Side-chain swaps in a minibinder against a putative nucleotidyltransferase

The target was a putative nucleotidyltransferase from Bacillaceae.

Target sequence: MSEDTVIQQIISLLESCQGVNEAYLFGSRSNGTAGEHSDYDIAIKTNGISDKEFNLLAVQVQEDINTLHKIDFIHLNTLNNPVLLGNIINKGTLLYKKFA

Starting minibinder: HPLSAAEQRLRIYRAMNTFKRLMNALDADPSDYGALTPREAAIMERMTDALDAGDYDEFLRLFNTLSPKEIVRRIRAQ

Predicted complex (target, then binder):
């Protein structure tokens, strides 16, 4: 069970957002190479949300998280980087999945 | 008690990331610029000028006078 309060805040905020279906932690915090100050890299899969709407959602979520850590959100649906997409899907940590 | 240099840089980075996302959203649908008050528009222009000048402390000071969530709320309410 995750004890990371930044991750817990992210999950809680995303659960309240319409159209957010899945979230993955990737990068150093997912593969176990993170230090205390490492970034949070979060990939989000949506349904019915444009990139414009995703940027607005990201502004709102980032402003609500109580941390000084760098948090990077990626809109998975429009990611045009197959290597990164494969790393997220195959090696990332699933944080949240909306009940289908 | 002043922030360490590392803490100041993190605040600047987060402000720049939020600003970039907000600008990307506004540029994708320029009709949304109408959701900005004249004060907010002027501050965002000064923030752009501060970044162009490399004045990141002024950028952060200006950013802290805005409410990005309120701007988002107004855009979504249109």
């Amino acid at each position: 069970m995750s004890e990371d309060t930044v991750i817990q805040q992210i999950i809680s905020l995303l659960e309240s957002c319409q159209g957010v279906n899945e979230a993955y932690l990737f990068g150093s915090r997912s593969n176990g190479t993170a230090g205390e100050h490492s970034d949070y890299d979060i990939a989000i899969k949506t349904n019915g949300i444009s990139d414009k709407e995703f940027n607005l959602l990201a502004v709102q979520v980032q402003e609500d998280i109580n941390t000084l850590h760098k948090i990077d959100f990626i809109h998975l649906n429009t990611l045009n980087n197959p290597v990164l997409l494969g790393n997220i899907i195959n090696k990332g940590t699933l944080l949240y999945k909306k009940f289908a | 008690h002043p922030l360490s240099a590392a803490e100041q840089r993190l605040r600047i980075y987060r402000a720049m990331n939020t600003f970039k996302r907000l600008m990307n959203a506004l540029d994708a649908d320029p009709s949304d610029y109408g959701a900005l008050t004249p004060r907010e528009a002027a501050i965002m222009e000064r923030m752009t000028d501060a970044l162009d000048a490399g004045d990141y402390d002024e950028f952060l000071r200006l950013f802290n006078t805005l409410s990005p969530k309120e701007i988002v709320r107004r855009i979504r309410a249109q």

All structures and changes in binding described here came from computation, not from measurement.

The first variant combined R21->M and D32->H in the binder, and it ranked worse than the start. On the first helix, R21 had hydrogen-bonded to target N55 and the backbone of F73, whereas methionine offered only packing, against target A58, V59, Q62 and F73. On the second helix, histidine gave up D32's salt bridge to target K52 and found no lasting partner. Either swap could have been responsible.

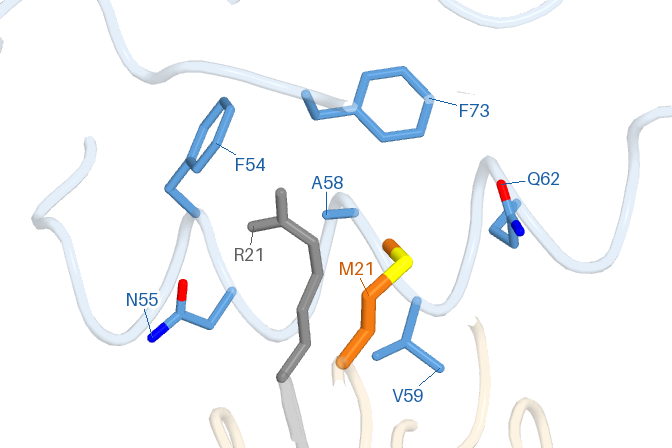
R21->M beside target F54, N55, A58, V59, Q62 and F73, with the old side chain gray, the new one orange and target residues blue. Dashes in these pictures mark polar contacts in a single prediction; a bond that most other predictions lack is treated as absent in the text.

With K69->A, on the binder's fifth helix, predicted affinity fell. Alanine still touched target E63, but it could not replace the lysine's salt bridge to target D64. Removing a positive charge beside these acidic residues was the likely cost.

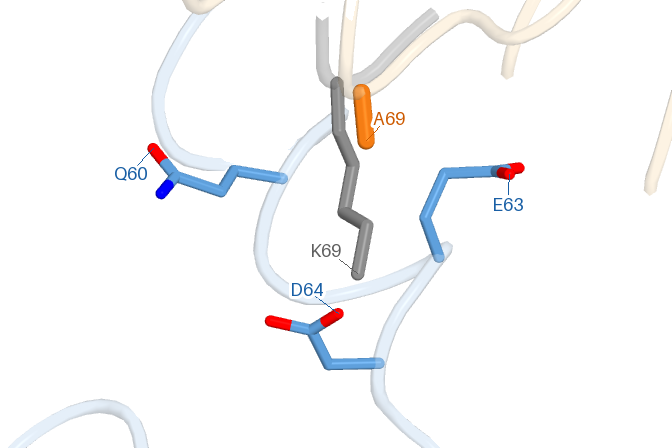
K69->A with target Q60, E63 and D64.

Pairing L10->F with R21->E on the first helix was strongly disfavored by the calculation. Phenylalanine kept the contact with target L68 and also reached H37. Glutamate stayed against target A58 and hydrogen-bonded to Q62, but lost the arginine's bonds to N55 and F73. The charge reversal may have suited this acid-rich target surface poorly, although the bulkier ring could also have contributed.

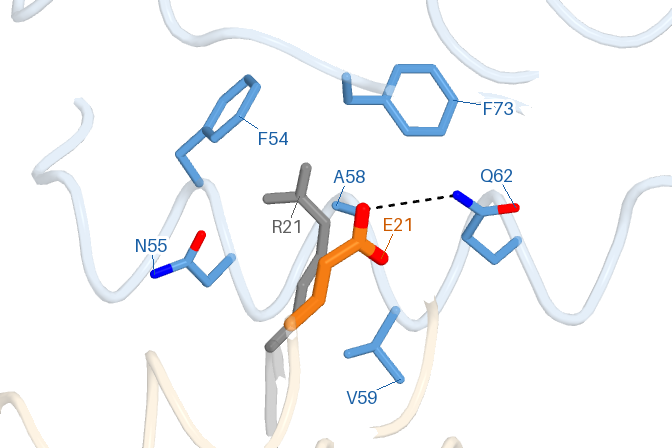
R21->E among target F54, N55, A58, V59, Q62 and F73.

The next variant, carrying R11->A and L22->F on the same helix, was expected to be a weaker binder than the start. Position 11 only grazed target L68 with either side chain, and phenylalanine rested on target V59 as leucine had. Binder R21 and V72 even gained some packing, so the contacts did not explain the decline.

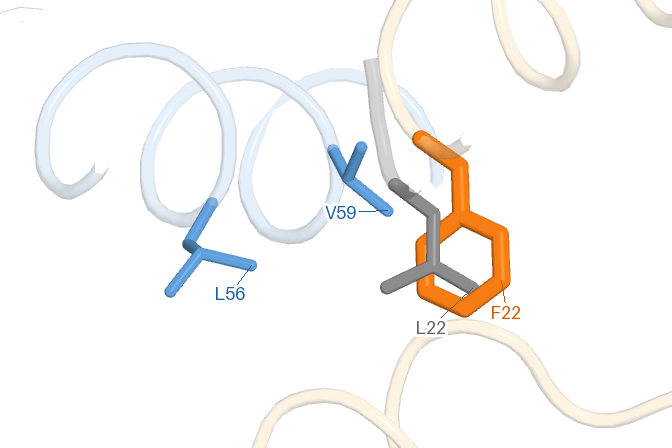
L22->F next to target L56 and V59.

R11->A alone was computed to be favorable, and this variant became the current lead. Alanine hardly engaged target L68, but its neighbors changed: binder L10 reached target H37, and binder R14 traded packing on target T67 for packing on Q62 and a salt bridge to E63. Trimming one arginine may have let the other settle better. The comparison also pointed to L22->F as the liability in the previous pair.

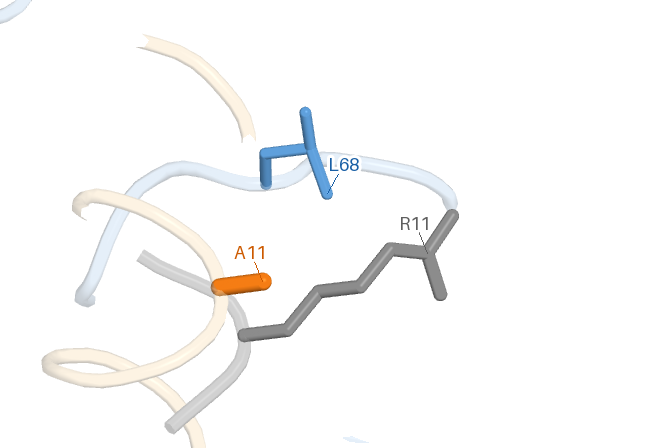
R11->A near target L68.

On that background, I75->L in the fifth helix left predicted affinity about the same, and it was not kept. Both isomers lay against target L56, consistent with a contact that tolerated different branching. Binder R76 lost its hydrogen bond to target Q60 without an evident penalty.

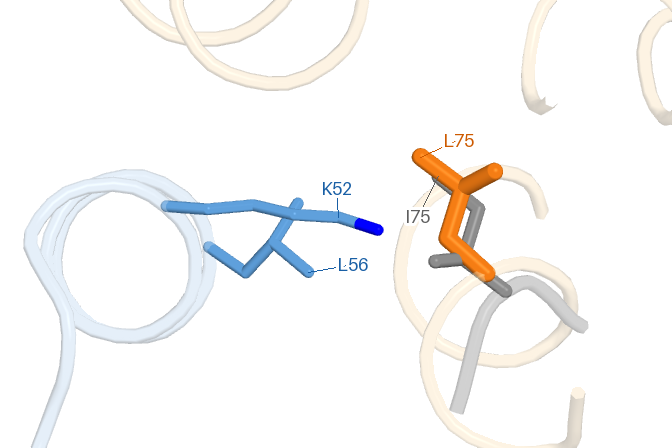
I75->L with target K52 and L56.

E7->L, early in the first helix, ranked worse than the current lead. Leucine met target L68 just as glutamate had, so the greasier side chain brought no new partner. Meanwhile binder L10 left target H37, and binder R14 lost its packing on target Q62 and its salt bridge to E63. The cost may have come through these neighbors.

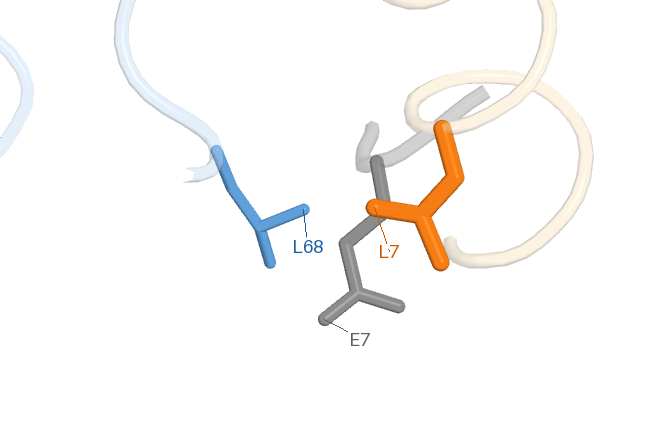
E7->L beside target L68.

Swapping N17->T and R21->N together made no clear difference to the ranking, and the current lead stayed. Binder N17 had leaned on target K70 and hydrogen-bonded to the backbone of I71, but threonine only skimmed that region. Asparagine at 21 retained target N55 and A58 while losing F73. New hydrogen bonds from binder R14 to target Q62 and the I65 backbone may have compensated. The contacts lost with E7->L disappeared here too, so their loss was not always decisive.

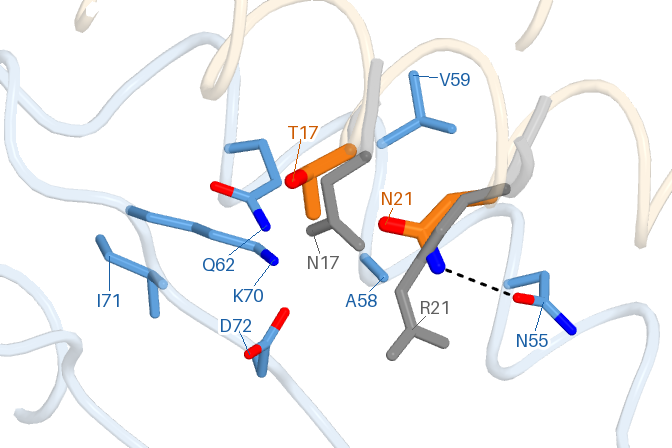
R21->N and N17->T with target N55, A58, V59, Q62, K70, I71 and D72.

When E7->L was combined with V72->G, predicted affinity fell sharply. Position 7 behaved as before. On the fifth helix, however, valine had covered target L56 and V59, and glycine scarcely reached L56. Since E7->L alone had cost less, the extra damage pointed to V72->G, probably because glycine both removed hydrophobic packing and made the helix less stable.

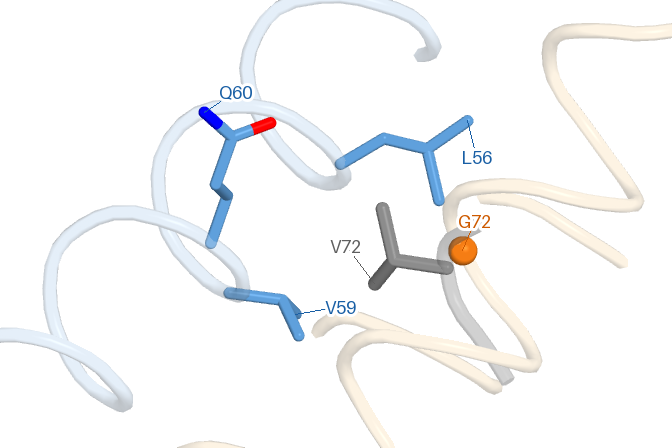
V72->G facing target L56, V59 and Q60.

The single swap R21->V was computed to be roughly neutral and was not carried forward. Valine replaced the arginine's hydrogen bonds to target N55 and F73 with packing on N55 and V59, while binder R14 and T18 found new hydrogen bonds to the target's I65 backbone and Q62, respectively. The long, charged side chain therefore appeared dispensable in the current lead.

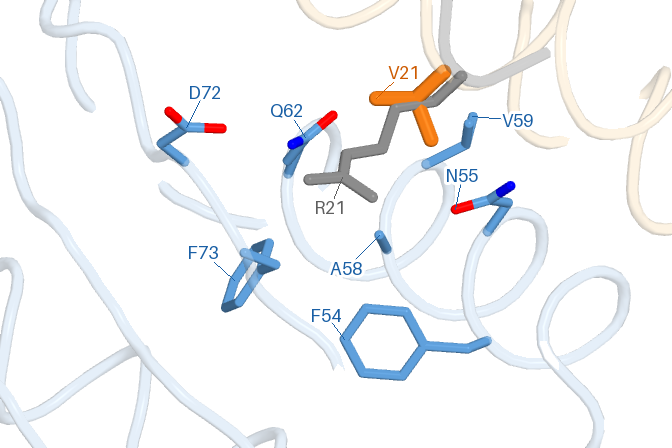
R21->V among target F54, N55, A58, V59, Q62, D72 and F73.

The calculation disfavored a variant with N24->Q and D32->W. Either amide at binder position 24 made only glancing contact with target N55. Tryptophan spread across target K52 and L56 but gave up the aspartate's salt bridge to K52. A large ring may have been a poor substitute for a polar partner to that lysine, though the swap was not tested alone.

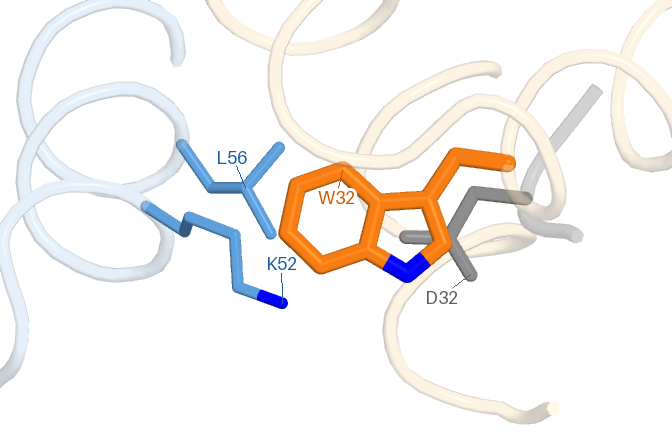
D32->W with target K52 and L56.

A25->F together with R76->Q ranked far worse. The binder could not be placed reliably on the target, leaving no new contacts to interpret. In the current lead, binder A25 sat against target L56, while binder R76 touched the same leucine, formed a salt bridge to target E53 and hydrogen-bonded to Q60. Phenylalanine might have crowded a tight spot, glutamine would have lacked the charge for the salt bridge, or both could have mattered.

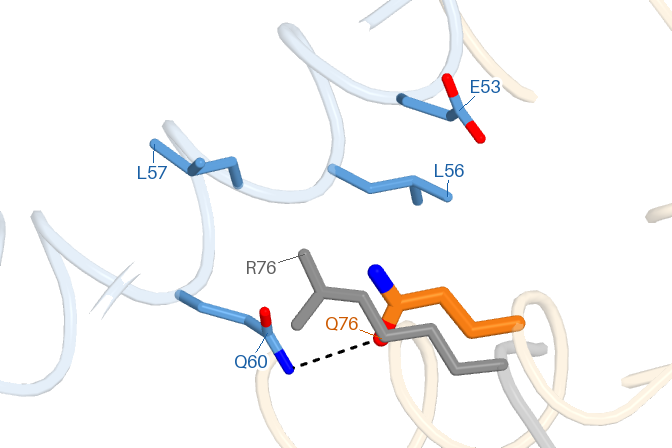
R76->Q with target E53, L56, L57 and Q60.

With R21->N and P68->Y, predicted affinity rose, and both swaps joined R11->A in the current lead. Asparagine kept only the contact with target A58, while binder N24 settled against target N55. On the fifth helix, tyrosine lay against target E63 as proline had, and binder F63 from the fourth helix now joined it. Binder K69 lost its contacts with target E63 and D64, so its salt bridge was not essential in this setting. Repacking around target E63 may have helped, but the tyrosine's effect was not isolated.

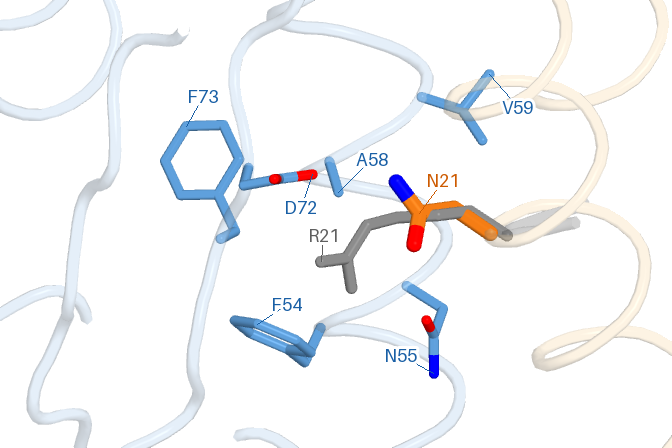
R21->N among target F54, N55, A58, V59, D72 and F73.

Adding Y13->P and D32->S was favored by the calculation, making this variant the current lead. Binder position 13 barely reached target K70 before or after, and proline usually strains a helix, so there was no obvious benefit there. Serine exchanged the salt bridge to target K52 for a hydrogen bond, and binder A28 gained contact with target D51. Unlike histidine or tryptophan, serine kept a polar link to the lysine, and its small size may have allowed a closer fit. Neither swap could be credited alone.

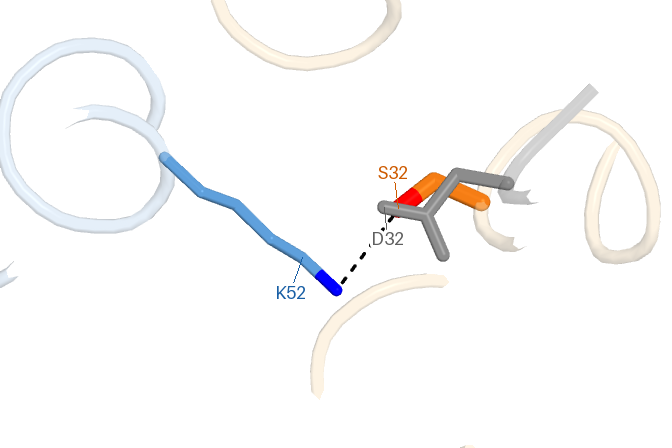
D32->S beside target K52.

I75->E ranked about level with the current lead and was not adopted. Glutamate still rested on target L56 and added a salt bridge to K52, while binder R76 slipped off target L56. The new charge pair may have been offset by that lost packing or by the cost of drawing a carboxylate out of water.

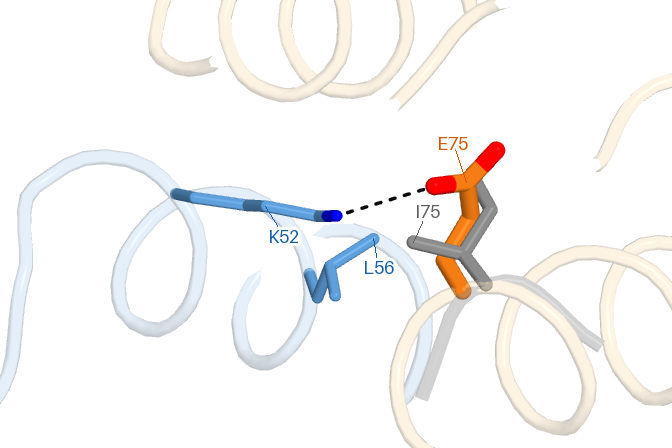
I75->E with target K52 and L56.

Combining R14->K with the reversion Y68->P produced little change in predicted affinity, so the current lead stood. Lysine preserved the hydrogen bond to the target's T67 backbone and the packing on Q62 and L68, and it also reached target K70. It lacked the arginine's bond to the Q62 backbone and its salt bridge to E63. Proline still touched target E63, and binder K69 returned to it. Either both swaps were mild or their effects canceled, another reason not to credit the tyrosine alone for the earlier gain.

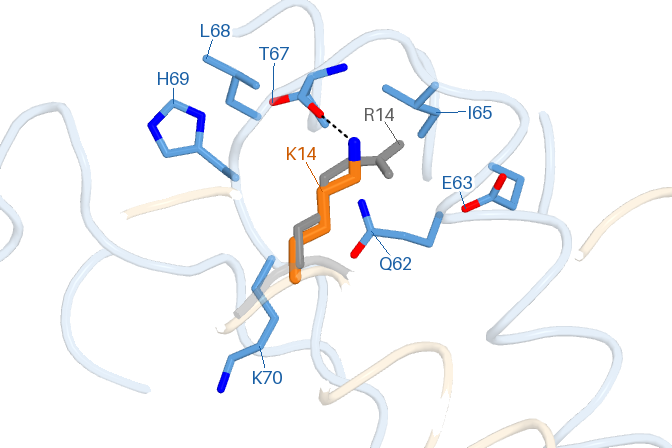
R14->K among target Q62, E63, I65, T67, L68, H69 and K70.

The best design overall carried R11->A, Y13->P, R21->N, D32->S and P68->Y. It ranked far better than the start, and its interface was predicted with confidence.

Final minibinder: HPLSAAEQRLAIPRAMNTFKNLMNALDADPSSYGALTPREAAIMERMTDALDAGDYDEFLRLFNTLSYKEIVRRIRAQ

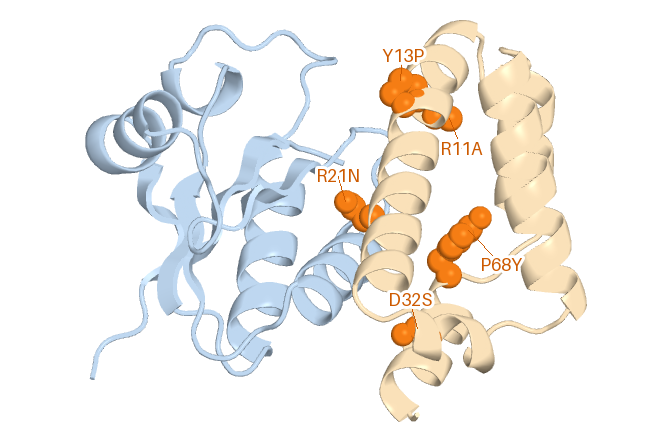
The final complex, with the target pale blue, the binder pale orange and side chains that differ from the start as orange spheres.

Taken together, the predictions favored a binder that covered target L56 and V59 with compact side chains and surrounded that patch with polar partners. Binder T18, A25, V72 and I75 supplied the packing, with the clearest case for a hydrophobic residue at 72, while position 75 also accepted leucine or glutamate. Binder R76 engaged target E53 and Q60, and binder D29 and a small polar residue at 32 held target K52. At the other end, binder E7, L10 and R14 gathered around target L68, with a long basic residue at 14 bonding to the target backbone. Alanine was preferred to arginine at binder position 11, and position 21 tolerated valine or asparagine.

The calculations argued against glycine at binder position 72, leucine at 7, phenylalanine at 22, and alanine at 69 where the lysine had bridged to target D64. Glutamate at 21, rings at 10, 25 or 32, and glutamine at 24 or 76 appeared only in disfavored pairs, which made them grounds for caution without establishing their individual costs.